User: The target is thymidylate synthase from Lactobacillaceae: MEQNDAQKTPISFKGYRIKKLEYGLDVKVSKSDIEIQYGVSKDKKLGQVTITVNFNDESKNSHGILVVTGQFDLEDNLTEDQLHIFLGQNGAAILYPYVRSILSMITALDDNRVKILPTLNFVNLAKNNKIKREQ

The starting binder is a nanobody: QVQLVESGGGLVQAGGSLRLSCAASGSISSFNPVGWYRQAPGKQRELVAAILSPGHTIYADSVKGRFTLSRDNAKNTVYLQMNSLKPEDTAVYYCNVVAGQEYWGQGTQVTVSS

Co-folded model of the target and the binder:
């Protein structure tokens, strides 16, 4: 048997798209938060994770909304509990570093300080129902 | 692991041009964010230009119209074409690629003389 140090997972990241990006002094944001949702295609072969960031940068009086959607290939026959863990939890953990970096790049264009999103514990978010299943 | 090597920096007179290159050791895909930052002595590092995703390229106001960011995925290389250079463009320029985590080059010096 070949020894394989790479972690095998039933999902495969295929990339992301920016669905929405608004940033500036005129962008209204009611509160700073990070929302995480995931969804699955009808045939359950494709998964999607969406991270929505509403942010205020008080040091720059800047406001913004960033919506990023990640695409994943899924193994056959995943249960709903497995989808929550592998797509919702693990998929969000794969997508989030991209979201952090994109936000940092956007806010680095101002001549002020860069906004850096916090580290997140995706195991705890998933356990606490903070990662939502899309209809 | 991704290793990044910048090249193309140097000394140039104001009004001149330089083309910076950032070669990556591994495959980078079109969705991997890439960018160029610069840092002048005693200043904070600032973003110059970035490709956030296909079709989403951003530039600092100070360089719009003068600098062009592009990528060649077949060569795993990111380019920054710098035209109409000014003394205030003098800085160390750093390449950045995001592929699961952030990767940085060691920087290349650009010096623009009057």

Where do they meet?

Expert: The site is largely hydrophobic, combining the target's strand residues Tyr16, Arg17, Ile18 and Leu21 with a helical surface from Pro97 to Leu109. All three binder CDRs and framework Leu47 touch it. Numbering is sequential along each chain, with no antibody scheme. All structures and effects here come from comparing computer predictions, and none is measured.

User: What does I58L do? The binder's Ile58, in CDR2, rests against the target's Leu109.

Expert: It is predicted to be neutral, so the starting sequence remains the working design. Leucine keeps that contact and also reaches the target's Ile106. Either isomer seems to suit this greasy patch.

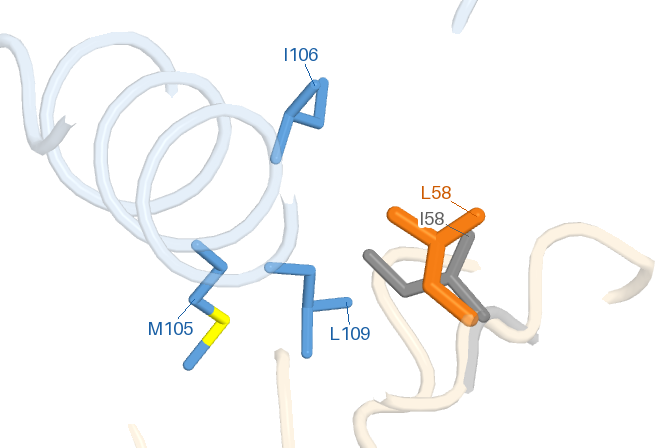
I58L beside the target's Met105, Ile106 and Leu109, with the old side chain gray, the new one orange and target residues blue. Dashes in these pictures mark polar contacts in a single prediction; the description keeps to bonds found in a majority of the models.

User: And G100V? Gly100, in CDR3, hydrogen-bonds through its backbone to the target's Tyr98.

Expert: Computed binding goes down, and Gly100 stays. Valine loses the bond and finds no stable contact. The loop may need glycine's flexibility or small size to bring its backbone close.

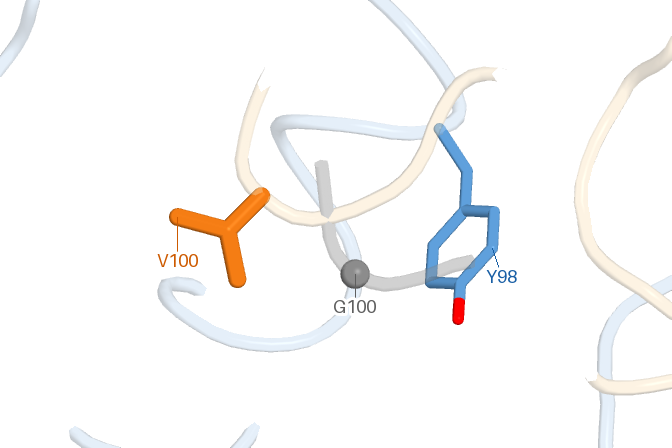
G100V with the target's Tyr98.

User: How about N32M, in CDR1, where Asn32 only grazes the target's Tyr98?

Expert: This replacement is predicted to boost binding and joins the working design. Methionine brushes the target's Tyr16 and Tyr98, while the binder's Gln44 gains a hydrogen bond to the target's Asn112. A nonpolar chain may suit the aromatic surroundings, but such light contacts leave the cause uncertain.

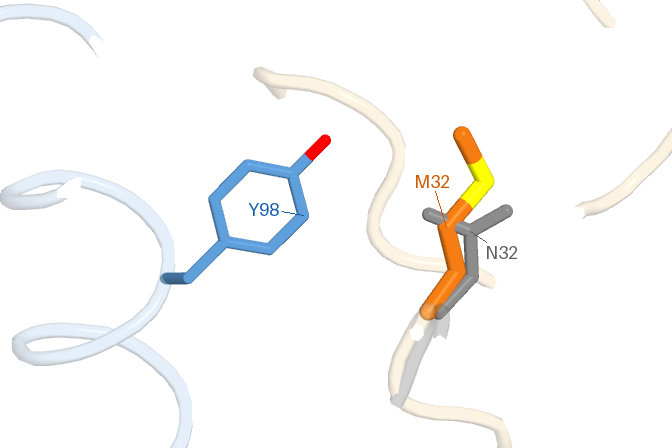
N32M with the target's Tyr98.

User: Next door, Pro33 sits against the target's Tyr16, Tyr98 and Met105. What happens with P33D?

Expert: Computed binding falls sharply, so proline is kept. The variant cannot be placed reliably on the target. It probably suffers both from losing the rigid ring and from bringing a charge into a hydrophobic cluster.

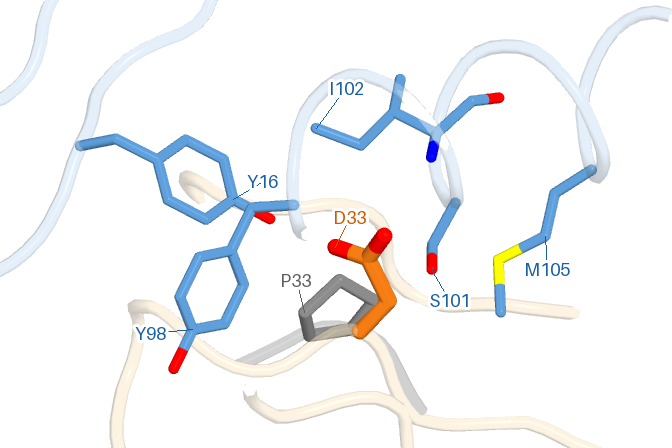
P33D laid onto the earlier design's pose, with the target's Tyr16, Tyr98, Ser101, Ile102 and Met105.

User: What about G100I, at the glycine bonded to the target's Tyr98?

Expert: It is predicted to impair binding and is dropped. Isoleucine only skims the target's Pro97 and Tyr98, and the hydrogen bond is gone. The binder's Val98 also leaves Tyr98, though its Ala50 gains contact with the target's Met105. As with valine, a side chain seems to displace the loop.

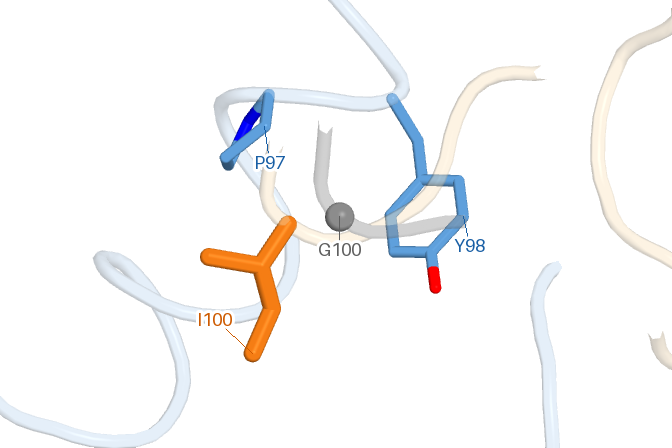
G100I with the target's Pro97 and Tyr98.

User: Phe31, in CDR1, covers the target's Phe13, Lys14, Gly15, Tyr16 and Tyr98, with a backbone hydrogen bond to Tyr16. How does F31S fare?

Expert: The replacement is predicted to be deleterious, and Phe31 remains. Serine keeps the bond but touches only Tyr16. The binder's Ala50 picks up the target's Met105, apparently too little to offset the ring's broad coverage.

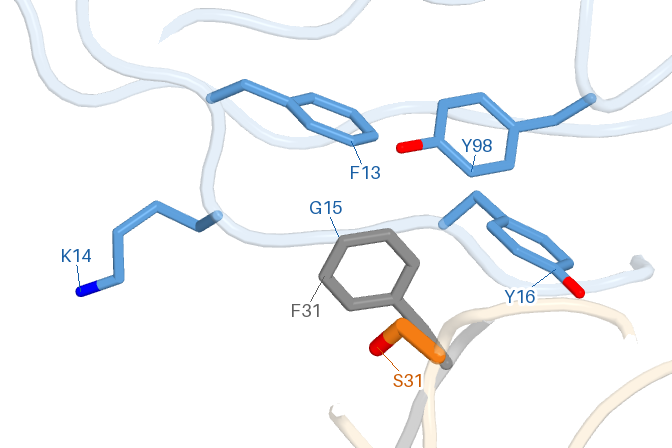
F31S with the target's Phe13, Lys14, Gly15, Tyr16 and Tyr98.

User: In CDR2, Leu52 nestles among the target's Ile18, Ile102, Met105 and Ile106, and its backbone hydrogen-bonds to Tyr16. What does L52R do?

Expert: It is predicted to diminish binding greatly and is discarded. No dependable binding arrangement emerges. Arginine is long and charged, likely a poor match for a pocket lined with nonpolar side chains.

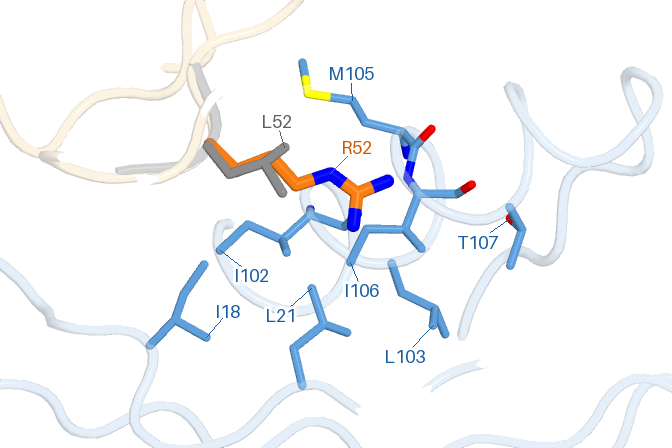
L52R laid onto the earlier design's pose, with the target's Ile18, Leu21, Ile102, Leu103, Met105, Ile106 and Thr107.

User: And L52W, in that same pocket?

Expert: Computed binding again drops steeply, so Leu52 stays. This complex is also too uncertain to read contacts from. Tryptophan is hydrophobic but much bulkier, which suggests that the pocket restricts size and shape.

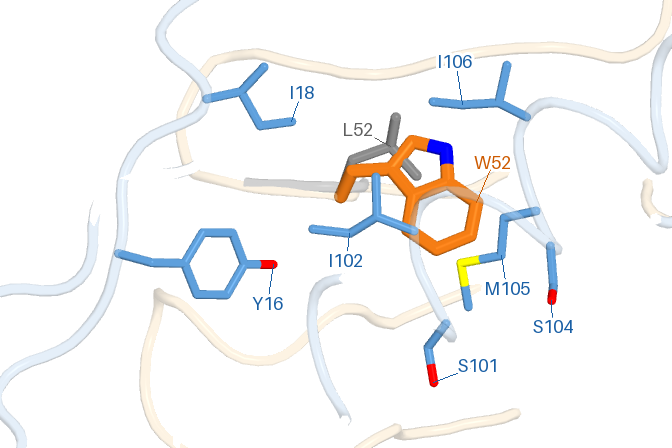
L52W laid onto the earlier design's pose, with the target's Tyr16, Ile18, Ser101, Ile102, Ser104, Met105 and Ile106.

User: His56, also in CDR2, leans on the target's Ile18. What comes of H56G?

Expert: It is predicted to be strongly deleterious, and histidine is retained. The binder's placement becomes unreliable. One lost contact hardly explains that much, so glycine may also loosen the loop that presents Leu52.

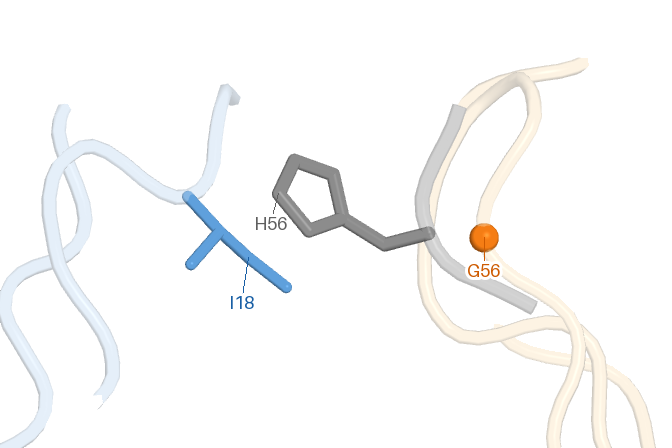
H56G with the target's Ile18.

User: What if G100K replaces the glycine that bonds to the target's Tyr98?

Expert: Computed binding goes down, leaving the working design unchanged. Lysine just brushes the target's Pro97 and lacks the hydrogen bond. The binder's Val98 loses the target's Tyr98, although Met32 settles against that tyrosine and Ala50 against the target's Met105. Branched and unbranched side chains alike lose the bond, pointing to a need for glycine itself.

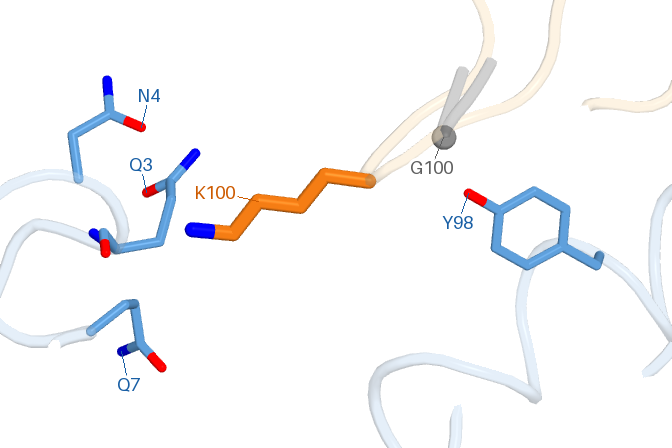
G100K with the target's Gln3, Asn4, Gln7 and Tyr98.

User: How does P33G do, removing the ring that meets the target's Tyr16, Tyr98 and Met105?

Expert: It is predicted to impair binding severely and is set aside. No trustworthy pose is found. Since glycine adds no charge, the loss of proline's packing or stiffness seems damaging on its own.

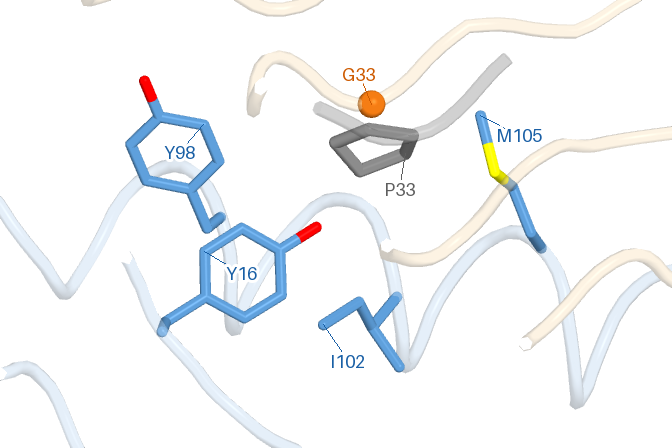
P33G with the target's Tyr16, Tyr98, Ile102 and Met105.

User: And F31T, where the phenylalanine spans the target's Phe13 through Tyr16, plus Tyr98?

Expert: This is predicted to diminish binding, so Phe31 is kept. Threonine holds the backbone bond to Tyr16 but contacts only Gly15 and Tyr16. The binder's Val98 and Gly100 both lose hold of the target's Tyr98. Like serine, threonine is probably too small to stand in for the ring.

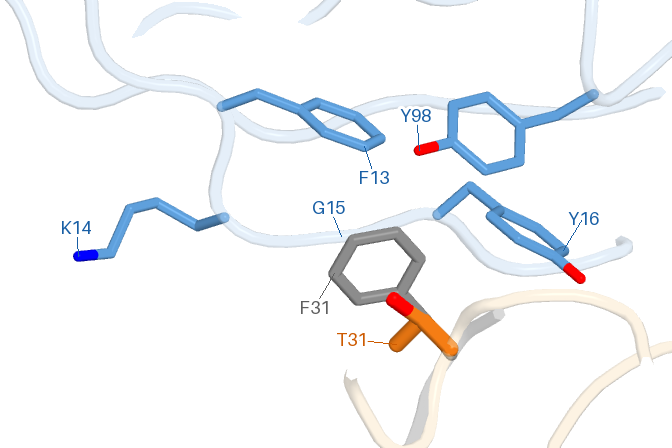
F31T with the target's Phe13, Lys14, Gly15, Tyr16 and Tyr98.

User: The binder's Val98, in CDR3, lies against the target's Tyr98 and Ser101. What does V98F do?

Expert: Computed binding goes up, and the working design now carries N32M and V98F. Phenylalanine keeps both contacts and extends to the target's Pro97. Aromatic rings pack well against proline and tyrosine, so wider coverage of the helix is the likely reason.

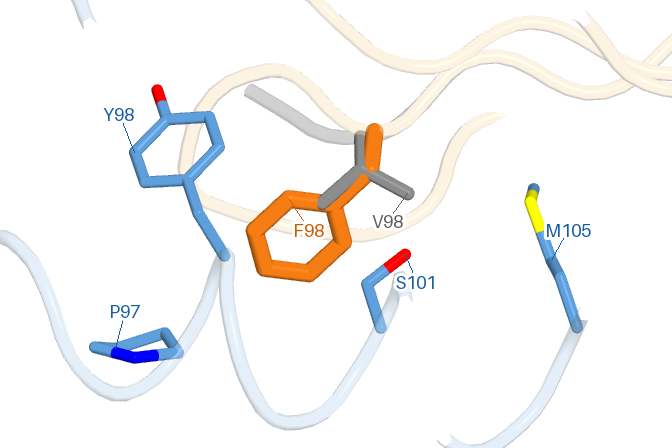
V98F with the target's Pro97, Tyr98, Ser101 and Met105.

User: What does P33G do in this background? Pro33 still touches the target's Tyr16, Tyr98 and Met105.

Expert: It is predicted to be deleterious, and proline stays. This time a pose is retained, with glycine only grazing the target's Tyr16 and the binder's Leu52 losing the target's Ile102. The binder's Phe98 may cushion the loss, but the hydrophobic cluster still seems to need the proline.

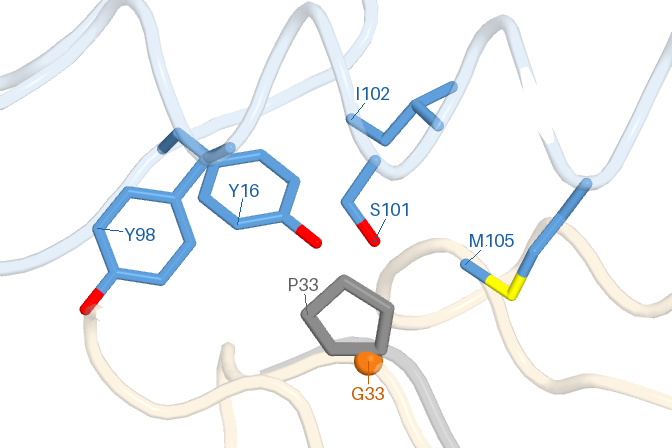
P33G with the target's Tyr16, Tyr98, Ser101, Ile102 and Met105.

User: Ala99, in CDR3, makes only glancing contact with the target's Tyr98. What about A99P?

Expert: Computed binding decreases, so alanine remains. The new proline and the binder's Ala50 both press against the target's Met105, but Gly100 loses its hydrogen bond to the target's Tyr98. Proline's constrained backbone probably bends the loop away from that bond.

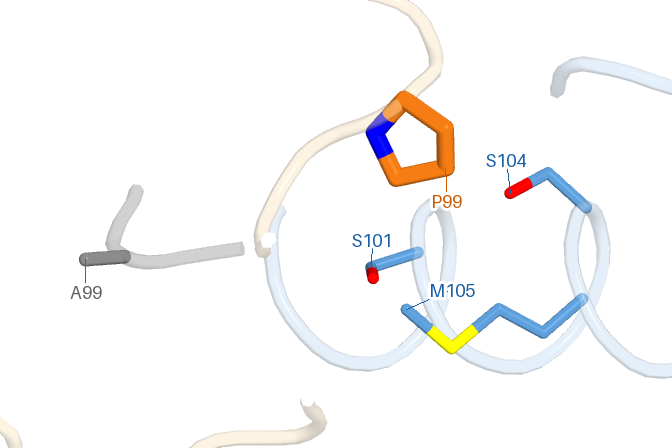
A99P with the old binder laid onto the new pose, showing the target's Ser101, Ser104 and Met105.

User: Ser53, in CDR2, touches the target's Tyr16 and Ile18. How does S53D turn out?

Expert: It is predicted to improve binding and enters the working design. Aspartate stays against Ile18 and hydrogen-bonds to its backbone, a natural role for a short carboxylate beside a strand. The binder's Pro33 gains the target's Ile102, Pro54 gains Arg17, and His56 gains Leu21. The binder's Phe31 gives up the target's Phe13, Lys14 and Gly15, so closer seating of CDR2 seems to outweigh that loss.

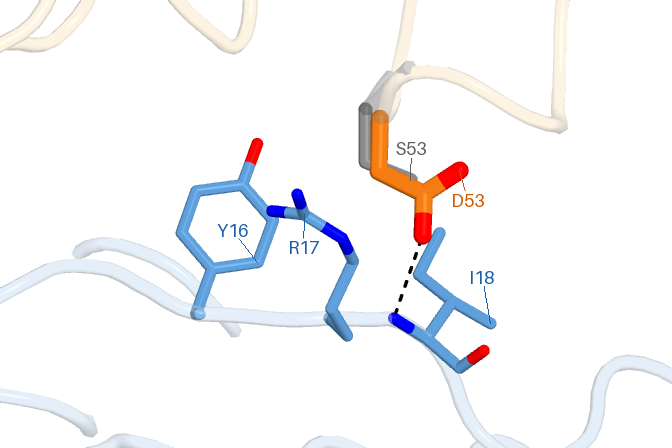
S53D with the target's Tyr16, Arg17 and Ile18.

User: And D53E, lengthening the residue that now touches and bonds to the target's Ile18?

Expert: Computed binding goes down, and Asp53 is kept. Glutamate preserves both interactions, and the binder's Gln44 bonds to the target's Asn112. However, the binder's Leu47 loses the target's Ala108, Leu52 loses Ile102, and Pro54 loses Arg17. The extra methylene likely holds the binder farther out.

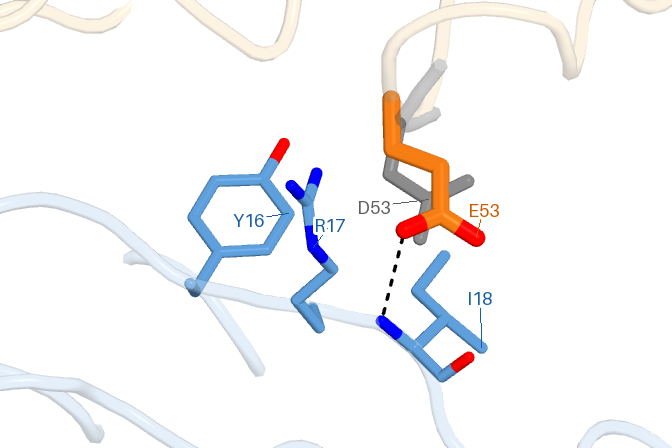
D53E with the target's Tyr16, Arg17 and Ile18.

User: Ala50, in CDR2, lightly touches the target's Met105. What does A50V do?

Expert: It is predicted to be highly deleterious and is not carried forward. The variant has no convincing placement. There may be too little room beside Met105 for a branched side chain.

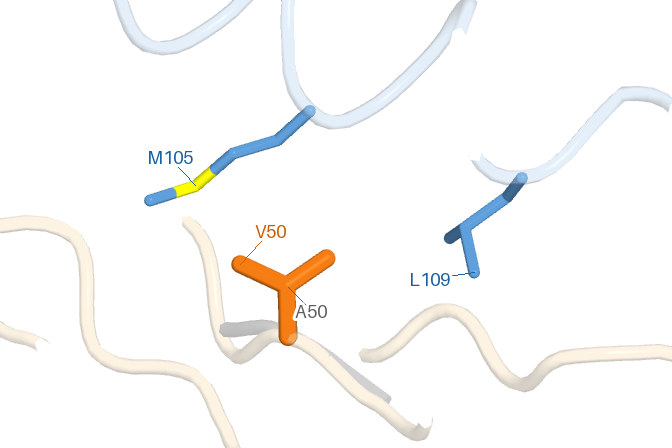
A50V with the target's Met105 and Leu109.

User: Which design comes out best overall?

Expert: The one with N32M, S53D and V98F. Its computed binding is far above the starting design's, and its interface is predicted with confidence.

Its sequence is: QVQLVESGGGLVQAGGSLRLSCAASGSISSFMPVGWYRQAPGKQRELVAAILDPGHTIYADSVKGRFTLSRDNAKNTVYLQMNSLKPEDTAVYYCNVFAGQEYWGQGTQVTVSS

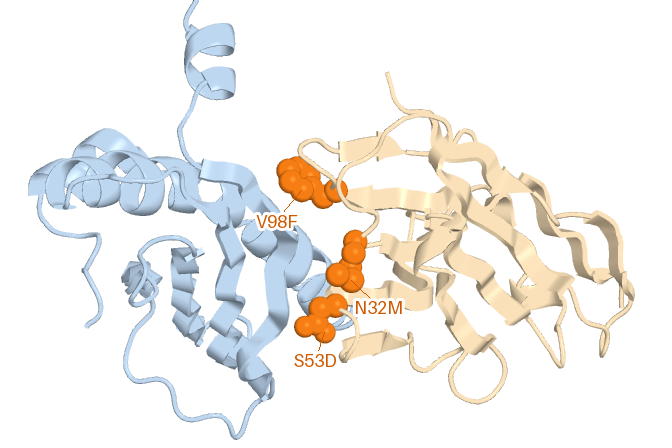
The whole final complex, with the target pale blue, the binder pale orange and the side chains that differ from the start as orange spheres.

User: So what does this target want from a binder?

Expert: The predictions favor a closely fitted hydrophobic core. The binder's Leu52 fills the pocket of the target's Ile18, Ile102, Met105 and Ile106, while the binder's rigid Pro33 and nonpolar Met32 meet the target's Tyr16. Along the helix, they favor an aromatic ring at binder position 98 over the target's Pro97, Tyr98 and Ser101. The binder's Leu47 and either isoleucine or leucine at 58 cover the area around the target's Leu109.

Around that core, they favor a short aspartate at binder position 53 bonding to the target's Ile18 backbone, His56 against the target's Ile18 and Leu21, and Gly100 bonding to the target's Tyr98. Phenylalanine at binder position 31 is preferred to small polar residues, though that comparison predates S53D, after which its contacts recede.

In the binder, the predictions argue against arginine or tryptophan at 52, aspartate or glycine at 33, glycine at 56, extra bulk at 50, a longer acid at 53, and replacements at 99 or 100 that cost CDR3 its backbone hydrogen bond.